# A minibinder against a HicB family antitoxin

The target is a type II toxin-antitoxin system HicB family antitoxin.

Target sequence: MRKFTVVVEKGEQEYIGYVIELPGCHTQGLTVDELMANIKEAIELYLEAVGGDVAPVEIVDVRTVEV

Starting minibinder: MSFEEKALKYVDKMEKVGKKADTPESEKLYKIALAVRKRIAKSFENVRKLDHLEITIRSILDLLKGDSVFKEFYEYFEKFIEVANERKKKLAAQ

This is the structural model for those sequences.
């Protein structure tokens, strides 16, 4: 089972999801549940079209910082 | 002709362009066309699904710019999007 990391941002009228391991791969949804369903489809479509041609991204950590 | 039938005509052209060149690069475009065809019926149900389809396909097409047949493929994709936009206008009016 292949896992992907999704960063979810809240936009003005929708949630936007970005797939860290797949550069450029993103989509949106009205709710987080809809977004996650759409992201799954976006990942599937991305892999169907380009497969693993994009260099793999190794995620070591995800952190926040105050400024 | 229904919005789906009009859209399918342009997807047919996208598939033909992707398959004609018979290169590794054009094969990815062909696979994109197949992915669009598979999702037309469900995507044309509402505006949000059409928006999702467009965003997803454009994000992948940005990775493929520069392929020998990309320009011709992209022209048909834009025609497909024009049909999708007309469908969205009709859905929004309901």
């Amino acid at each position: 089972m292949r896992k992907f990391t999704v960063v979810v941002e809240k936009g003005e009228q929708e949630y936007i999801g970005y797939v860290i391991e797949l550069p450029g791969c993103h989509t949106q949804g009205l709710t987080v549940d809809e977004l996650m369903a759409n992201i799954k489809e976006a990942i599937e479509l991305y892999l169907e079209a380009v497969g693993g041609d994009v260099a793999p991204v190794e995620i070591v950590d995800v952190r926040t910082v105050e400024v | 002709m229904s919005f789906e039938e009009k859209a399918l005509k342009y997807v047919d052209k996208m598939e033909k362009v992707g398959k004609k060149a018979d290169t590794p690069e054009s094969e990815k475009l062909y696979k994109i066309a197949l992915a669009v065809r598979k999702r037309i019926a469900k995507s044309f149900e509402n505006v949000r699904k059409l928006d999702h389809l467009e965003i997803t396909i454009r994000s992948i097409l940005d990775l493929l710019k520069g392929d020998s047949v990309f320009k011709e493929f992209y022209e048909y994709f834009e025609k497909f999007i024009e049909v999708a936009n007309e469908r969205k206008k009709k859905l929004a009016a309901q």

Every structure and binding outcome described here is computed, and none has been measured.

## Contacts along the second and third helices

The first variant changes the binder's lysine 28 to leucine and isoleucine 57 to valine. Lys28, in helix 2, lies against the target's Ala49 and Val50 and forms a salt bridge with its Asp53. Ile57, in helix 3, touches target Leu45. With both mutations, the binder is predicted to bind less tightly than its parent, the best design so far, which is kept. Leu28 preserves the nonpolar contacts but cannot pair with the aspartate, and the shorter Val57 hardly reaches Leu45. Either loss could be responsible.

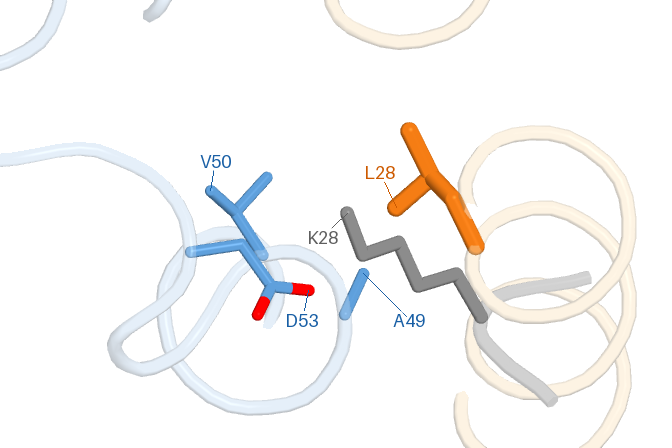
Lysine 28 to leucine beside target Ala49, Val50 and Asp53, with the old side chain gray, the new one orange and target residues blue. Throughout, dashed lines are the polar contacts of just the one model drawn; the text counts only contacts that most of the models share.

Lysine 28 to leucine is next made alone, again replacing the partner of target Asp53. In this binder, the mutation reduces predicted binding and is dropped. Leucine still covers target Ala49 and Val50, which suggests that the lysine's charge contributes something a hydrocarbon chain cannot.

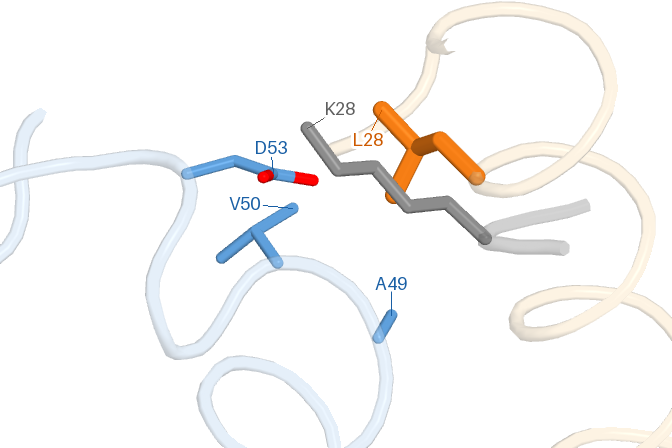
Lysine 28 to leucine, with target Ala49, Val50 and Asp53.

Threonine 56 to tyrosine alters a helix 3 residue that rests on target Ala42 and Leu45. If this mutation goes ahead, the parent is expected to remain the better binder, so threonine stays. Tyr56 keeps both contacts and adds a hydrogen bond to target Glu41, but the binder's His52 trades its bonds to target Thr27 and Glu41 for one to Asn38. The large ring probably disturbs this neighbour, one helical turn away.

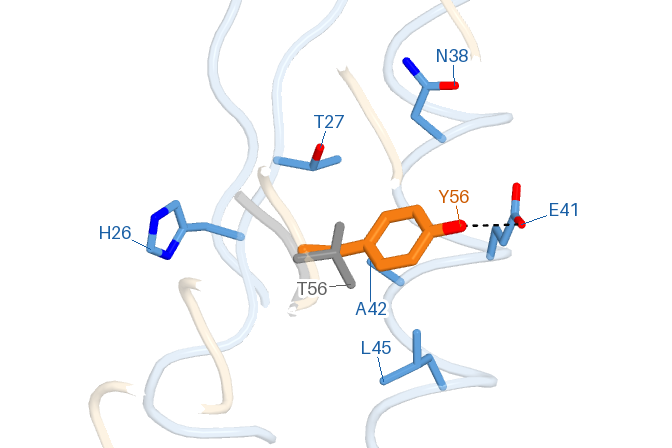
Threonine 56 to tyrosine among target Thr27, Asn38, Glu41, Ala42 and Leu45.

Another variant combines arginine 39 to isoleucine with arginine 48 to leucine. Arg39, in helix 2, touches target Leu45 and forms salt bridges with Glu41 and Glu48. Arg48, in helix 3, touches target Leu30 and pairs with Glu34. With these mutations, the modelled binder holds the target less tightly, and both arginines are retained. Neither new residue makes a lasting contact. Shorter, uncharged side chains seem poorly suited to this acidic surface, though the two effects cannot be separated.

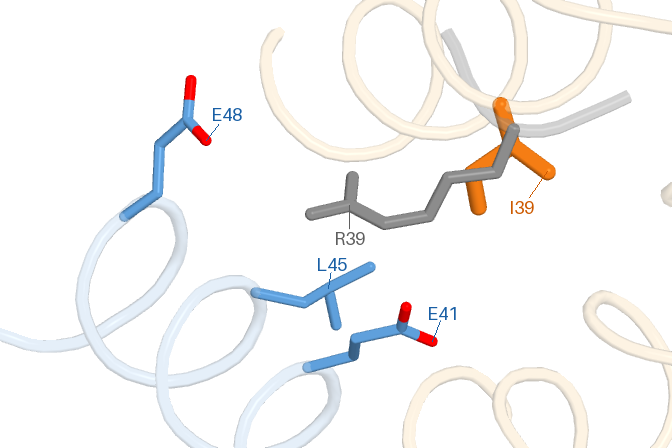
Arginine 39 to isoleucine, with target Glu41, Leu45 and Glu48.

Serine 59 to threonine adds a methyl group to a helix 3 residue that only grazes target Gly24, Cys25 and His26. In this binder, the mutation leaves predicted binding about the same, and the parent stands. Thr59 donates a hydrogen bond to the target backbone at Gly24 and touches Tyr46, while the binder's Lys28 loses contact with target Val50. The added contacts bring no evident net benefit.

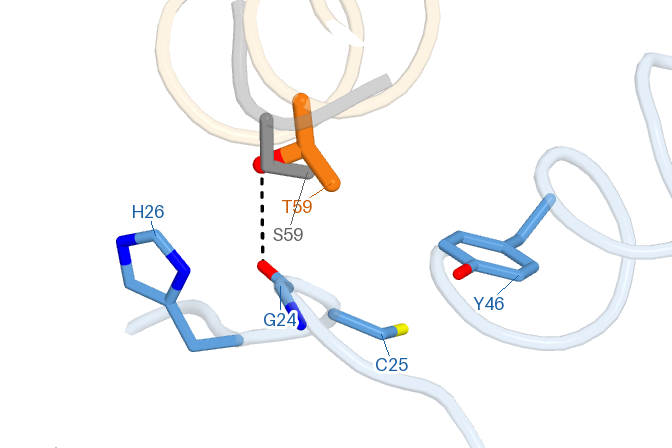
Serine 59 to threonine, with target Gly24, Cys25, His26 and Tyr46.

Arginine 39 to histidine is paired with isoleucine 60 to tryptophan. The arginine bridges target Glu41 and Glu48, and Ile60, in helix 3, sits against target Leu45 and Tyr46. If both are made, the parent is predicted to be by far the better binder, and neither is kept. The variant cannot be placed on the target with confidence, so its contacts are unknown. Lost charge pairing and crowding by the indole ring are both plausible causes.

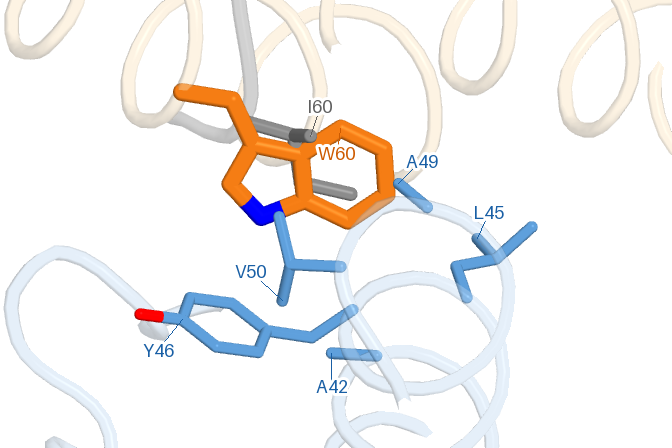
Isoleucine 60 to tryptophan, with target Ala42, Leu45, Tyr46, Ala49 and Val50.

Arginine 48 to tyrosine and leucine 63 to tyrosine change widely separated sites on helix 3. Arg48 pairs with target Glu34, and Leu63 leans on target Tyr46. With the two tyrosines, computed binding is weaker, and the parent is kept. Tyr48 touches Glu34 without a salt bridge and hydrogen bonds to target Asn38, while Tyr63 moves to target Pro23 and Gly24. The binder's Arg39 also loses its bridge to target Glu41. The cost may therefore be spread across a shifted interface.

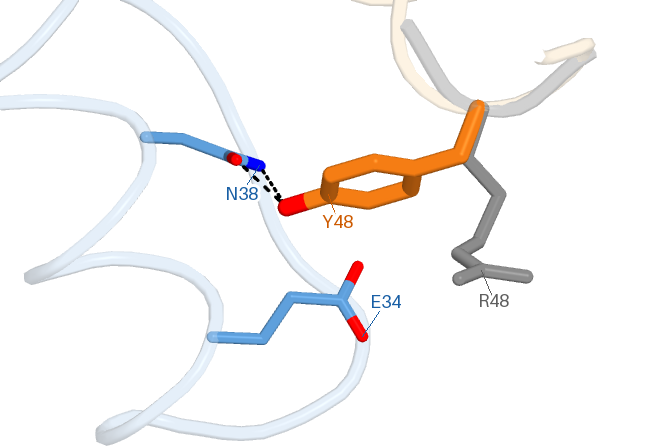
Arginine 48 to tyrosine near target Glu34 and Asn38, with the parent laid onto the variant's pose.

## Helix 3 opposite target His26 and Leu45

Serine 59 to asparagine puts a longer polar side chain where serine only brushes the target from Gly24 to His26. In this binder, the mutation boosts predicted binding, and the variant becomes the parent. Asn59 lies against target His26 and hydrogen bonds to both its backbone and its side chain. An amide can both donate and accept hydrogen bonds, and its reach probably lets it engage this strand as the hydroxyls of serine and threonine do not.

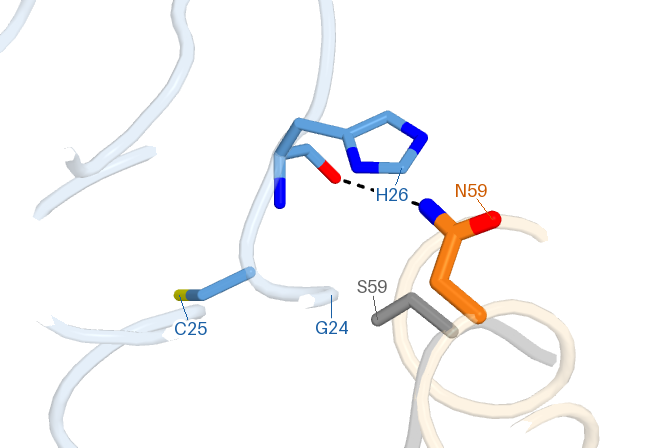
Serine 59 to asparagine, with target Gly24, Cys25 and His26.

Leucine 53 to methionine changes a helix 3 residue in marginal contact with target Leu45. If it goes ahead, the parent is expected to bind better, so leucine stays. Met53 finds no consistent partner on the target, although the binder's His52 gains a hydrogen bond to target Glu41. The contacts do not explain the loss.

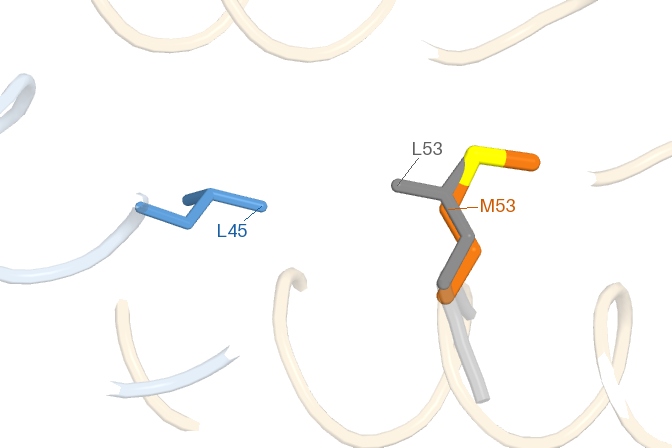
Leucine 53 to methionine, with target Leu45.

## Around the target helix from Glu41 to Ala49

Arginine 39 to tyrosine comes together with threonine 56 to isoleucine. In the present parent, Arg39 touches target Leu45 and pairs with Glu48, and Thr56 rests on target Ala42 and Leu45. With both mutations, the binder is predicted to bind far less tightly, and the pair is dropped. Tyr39 keeps only the Leu45 contact, while Ile56 extends to target Cys25 and Tyr46. The bridge from binder Lys28 to target Asp53 also disappears. The lost charge pairs may outweigh the extra packing, but this variant isolates neither mutation.

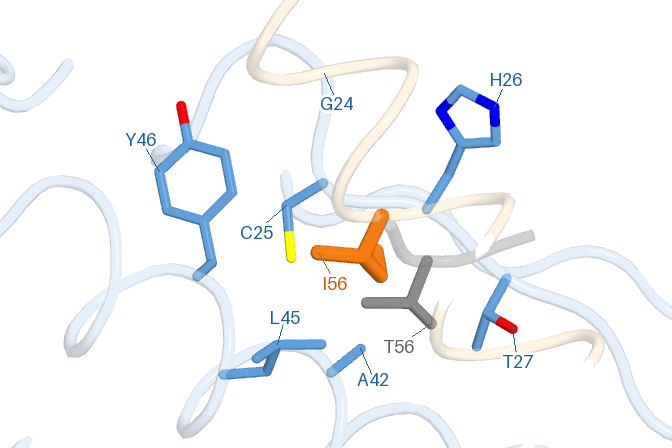
Threonine 56 to isoleucine amid target residues including Cys25, Ala42, Leu45 and Tyr46.

Arginine 39 to histidine, made alone, replaces the same partner of target Leu45 and Glu48. In this binder, it sharply reduces predicted binding, and arginine is retained. His39 touches target Glu41 but forms no salt bridge. Histidine is shorter and mostly uncharged, so the position probably needs both reach and positive charge. That fits every replacement of Arg39, though it does not explain why the earlier variant containing Ile39 suffers less.

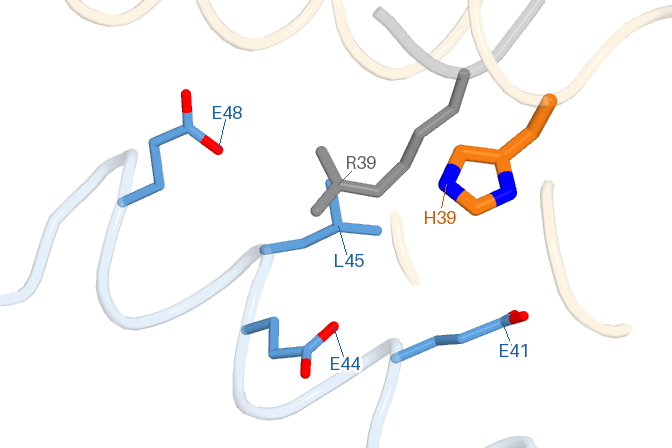
Arginine 39 to histidine, with target Glu41, Glu44, Leu45 and Glu48.

Isoleucine 57 to glycine and isoleucine 60 to leucine alter binder residues that touch target Leu45 and Tyr46, respectively. If both are made, the parent is predicted to stay ahead, so the isoleucines remain. Leu60 reaches both target residues, whereas Gly57 holds no contact. Glycine removes a packing surface and tends to destabilize helices, making it the likelier cause, although it is not tested alone.

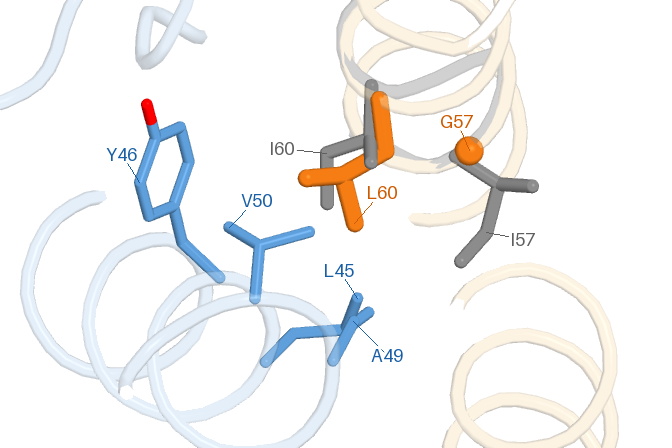
Isoleucine 60 to leucine and isoleucine 57 to glycine, with target Leu45, Tyr46, Ala49 and Val50.

Lysine 38 to glutamate reverses the charge of a helix 2 residue that forms a salt bridge with target Glu48. With this mutation, the modelled binder holds the target about as tightly, and the parent is kept. Glu38 has no stable contact with the target, while the binder's Ile55 gains contacts with target His26 and Thr27. The lysine's bridge may be dispensable because binder Arg39 pairs with the same glutamate.

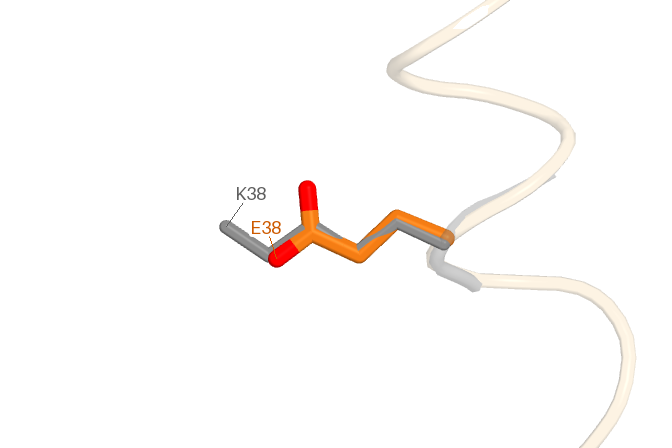
Lysine 38 to glutamate, with the parent laid onto the variant's pose and no target residue near enough to draw.

Lysine 31 to arginine and isoleucine 32 to leucine change neighbours in helix 2. Lys31 rests on target Ala49, which Ile32 scarcely reaches in this parent. In this binder, the pair boosts predicted binding, and both mutations are carried forward. Arg31 and Leu32 each touch Ala49, and the binder's Ile60 now does too. Closer packing around the alanine's methyl group is a plausible reason, but neither mutation can be credited separately.

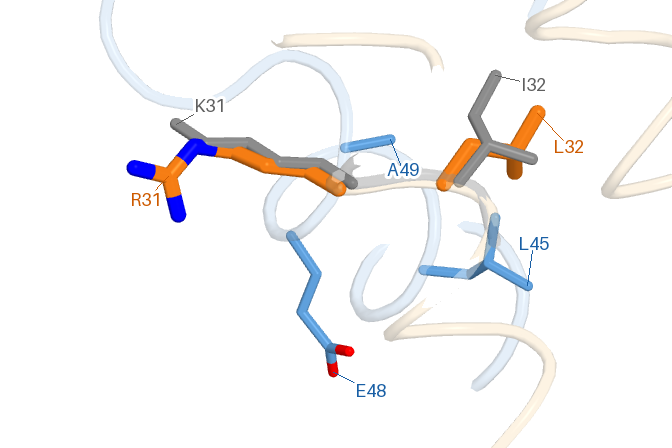
Lysine 31 to arginine and isoleucine 32 to leucine, with target Leu45, Glu48 and Ala49.

## Where the target's strand meets its helix

Histidine 52 to asparagine changes a helix 3 residue that hydrogen bonds to target Thr27 and the backbone of Asn38, and also touches Glu41 and Ala42. If it goes ahead, the parent is predicted to be outperformed, so this variant takes its place. Asn52 keeps both hydrogen bonds while packing only against Asn38. Nearby, the binder's Arg48 exchanges its salt bridge with target Glu34 for a hydrogen bond to Asn38. The smaller amide may link strand and helix with less crowding than the ring.

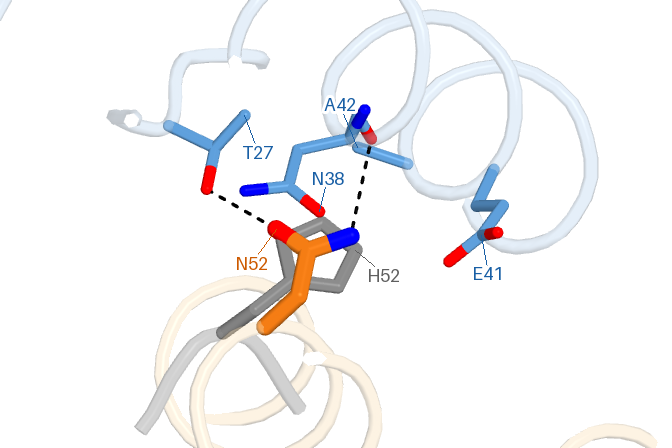
Histidine 52 to asparagine, with target Thr27, Asn38, Glu41 and Ala42.

Asparagine 59 to leucine replaces the amide bonded to target His26 with a hydrocarbon of similar size. With leucine, the binder is predicted to bind far less tightly, and asparagine stays. Leu59 settles against target Gly24, Cys25 and Tyr46, without the bonds to His26. Taken with serine and threonine, this suggests that the position rewards hydrogen bonding to His26 more than added nonpolar contact.

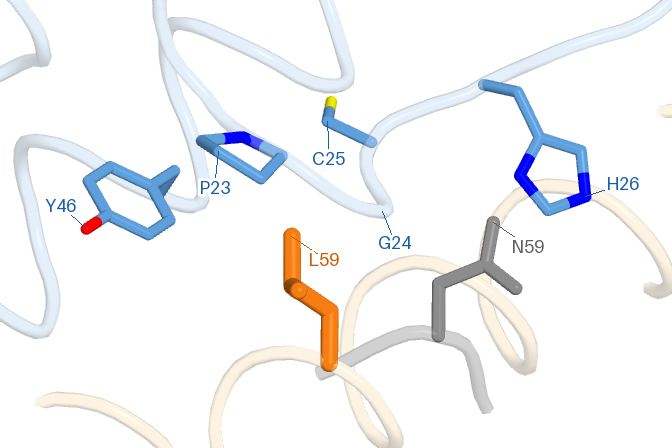
Asparagine 59 to leucine, with target Pro23, Gly24, Cys25, His26 and Tyr46.

## Flanking target Leu45

Threonine 56 to isoleucine is now made alone, at the site facing target Ala42 and Leu45. In this binder, it does not appreciably alter predicted binding, and threonine is kept. Ile56 preserves both contacts and adds target Glu41. The site seems to accept a compact branched residue with or without a hydroxyl. This also points to Tyr39 as the main liability in the earlier double mutation, although the parent has since changed.

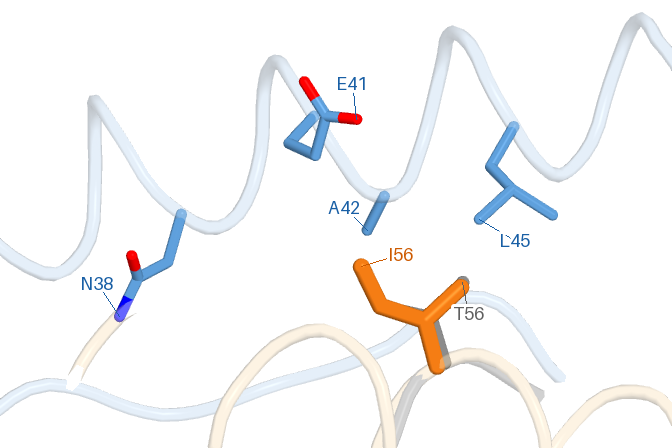
Threonine 56 to isoleucine, with target Asn38, Glu41, Ala42 and Leu45.

Alanine 35 to tyrosine enlarges a helix 2 residue that lies against target Leu45 and Glu48. If it goes ahead, the parent is expected to be much the better binder, so alanine remains. No reliable arrangement of the complex emerges, and new contacts cannot be assigned. Where a methyl group already reaches the target, an aromatic ring probably has no room.

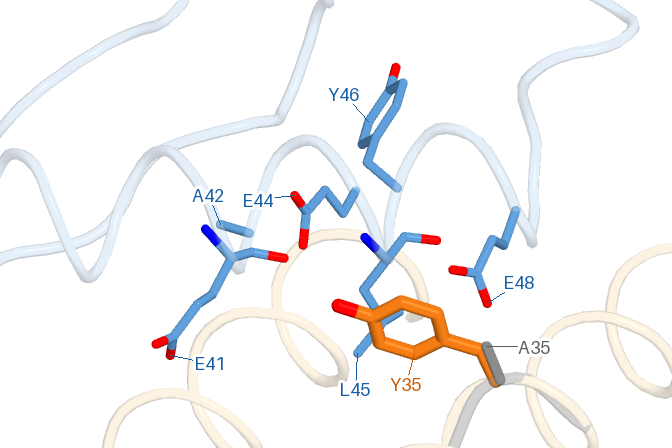
Alanine 35 to tyrosine near target Glu41, Glu44, Leu45 and Glu48, with the variant laid onto the parent's pose.

## The interface as a whole

The best design carries lysine 31 to arginine, isoleucine 32 to leucine, histidine 52 to asparagine and serine 59 to asparagine. It is predicted to bind far better than the starting design, and its interface is modelled with confidence.

Final sequence: MSFEEKALKYVDKMEKVGKKADTPESEKLYRLALAVRKRIAKSFENVRKLDNLEITIRNILDLLKGDSVFKEFYEYFEKFIEVANERKKKLAAQ

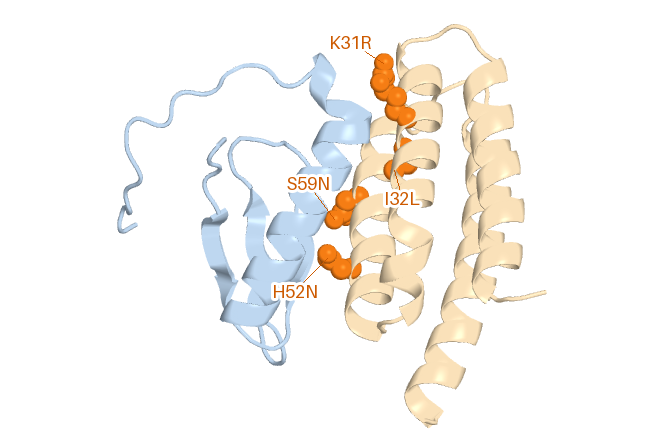
The whole final complex, with the target pale blue, the binder pale orange and the side chains that differ from the start as orange spheres.

Along the target's strand, the predictions favor compact polar side chains. Asparagine at binder position 59 bonds to target His26, and asparagine at 52 links target Thr27 to the backbone of Asn38. Each improves predicted binding as a single mutation.

Over the target's nonpolar patch of Ala42, Leu45, Tyr46 and Ala49, they favor close packing by small or aliphatic binder residues: alanine at 35, threonine or isoleucine at 56, isoleucine at 60, leucine at 63, and Leu32 together with Arg31. Binder Leu53 and Ile57 are best retained despite little direct contact in the final model.

Around that patch, they favor long, positive side chains facing the target's acids, especially binder Arg39 opposite Glu48 and binder Lys28 opposite Asp53. The case for binder Arg48 rests only on double mutations, and the bridge from binder Lys38 appears optional. The changes to avoid are removing the charge at binder position 28 or 39, making 59 nonpolar, and putting a large aromatic ring at 35, at 56 or, less certainly, at 60.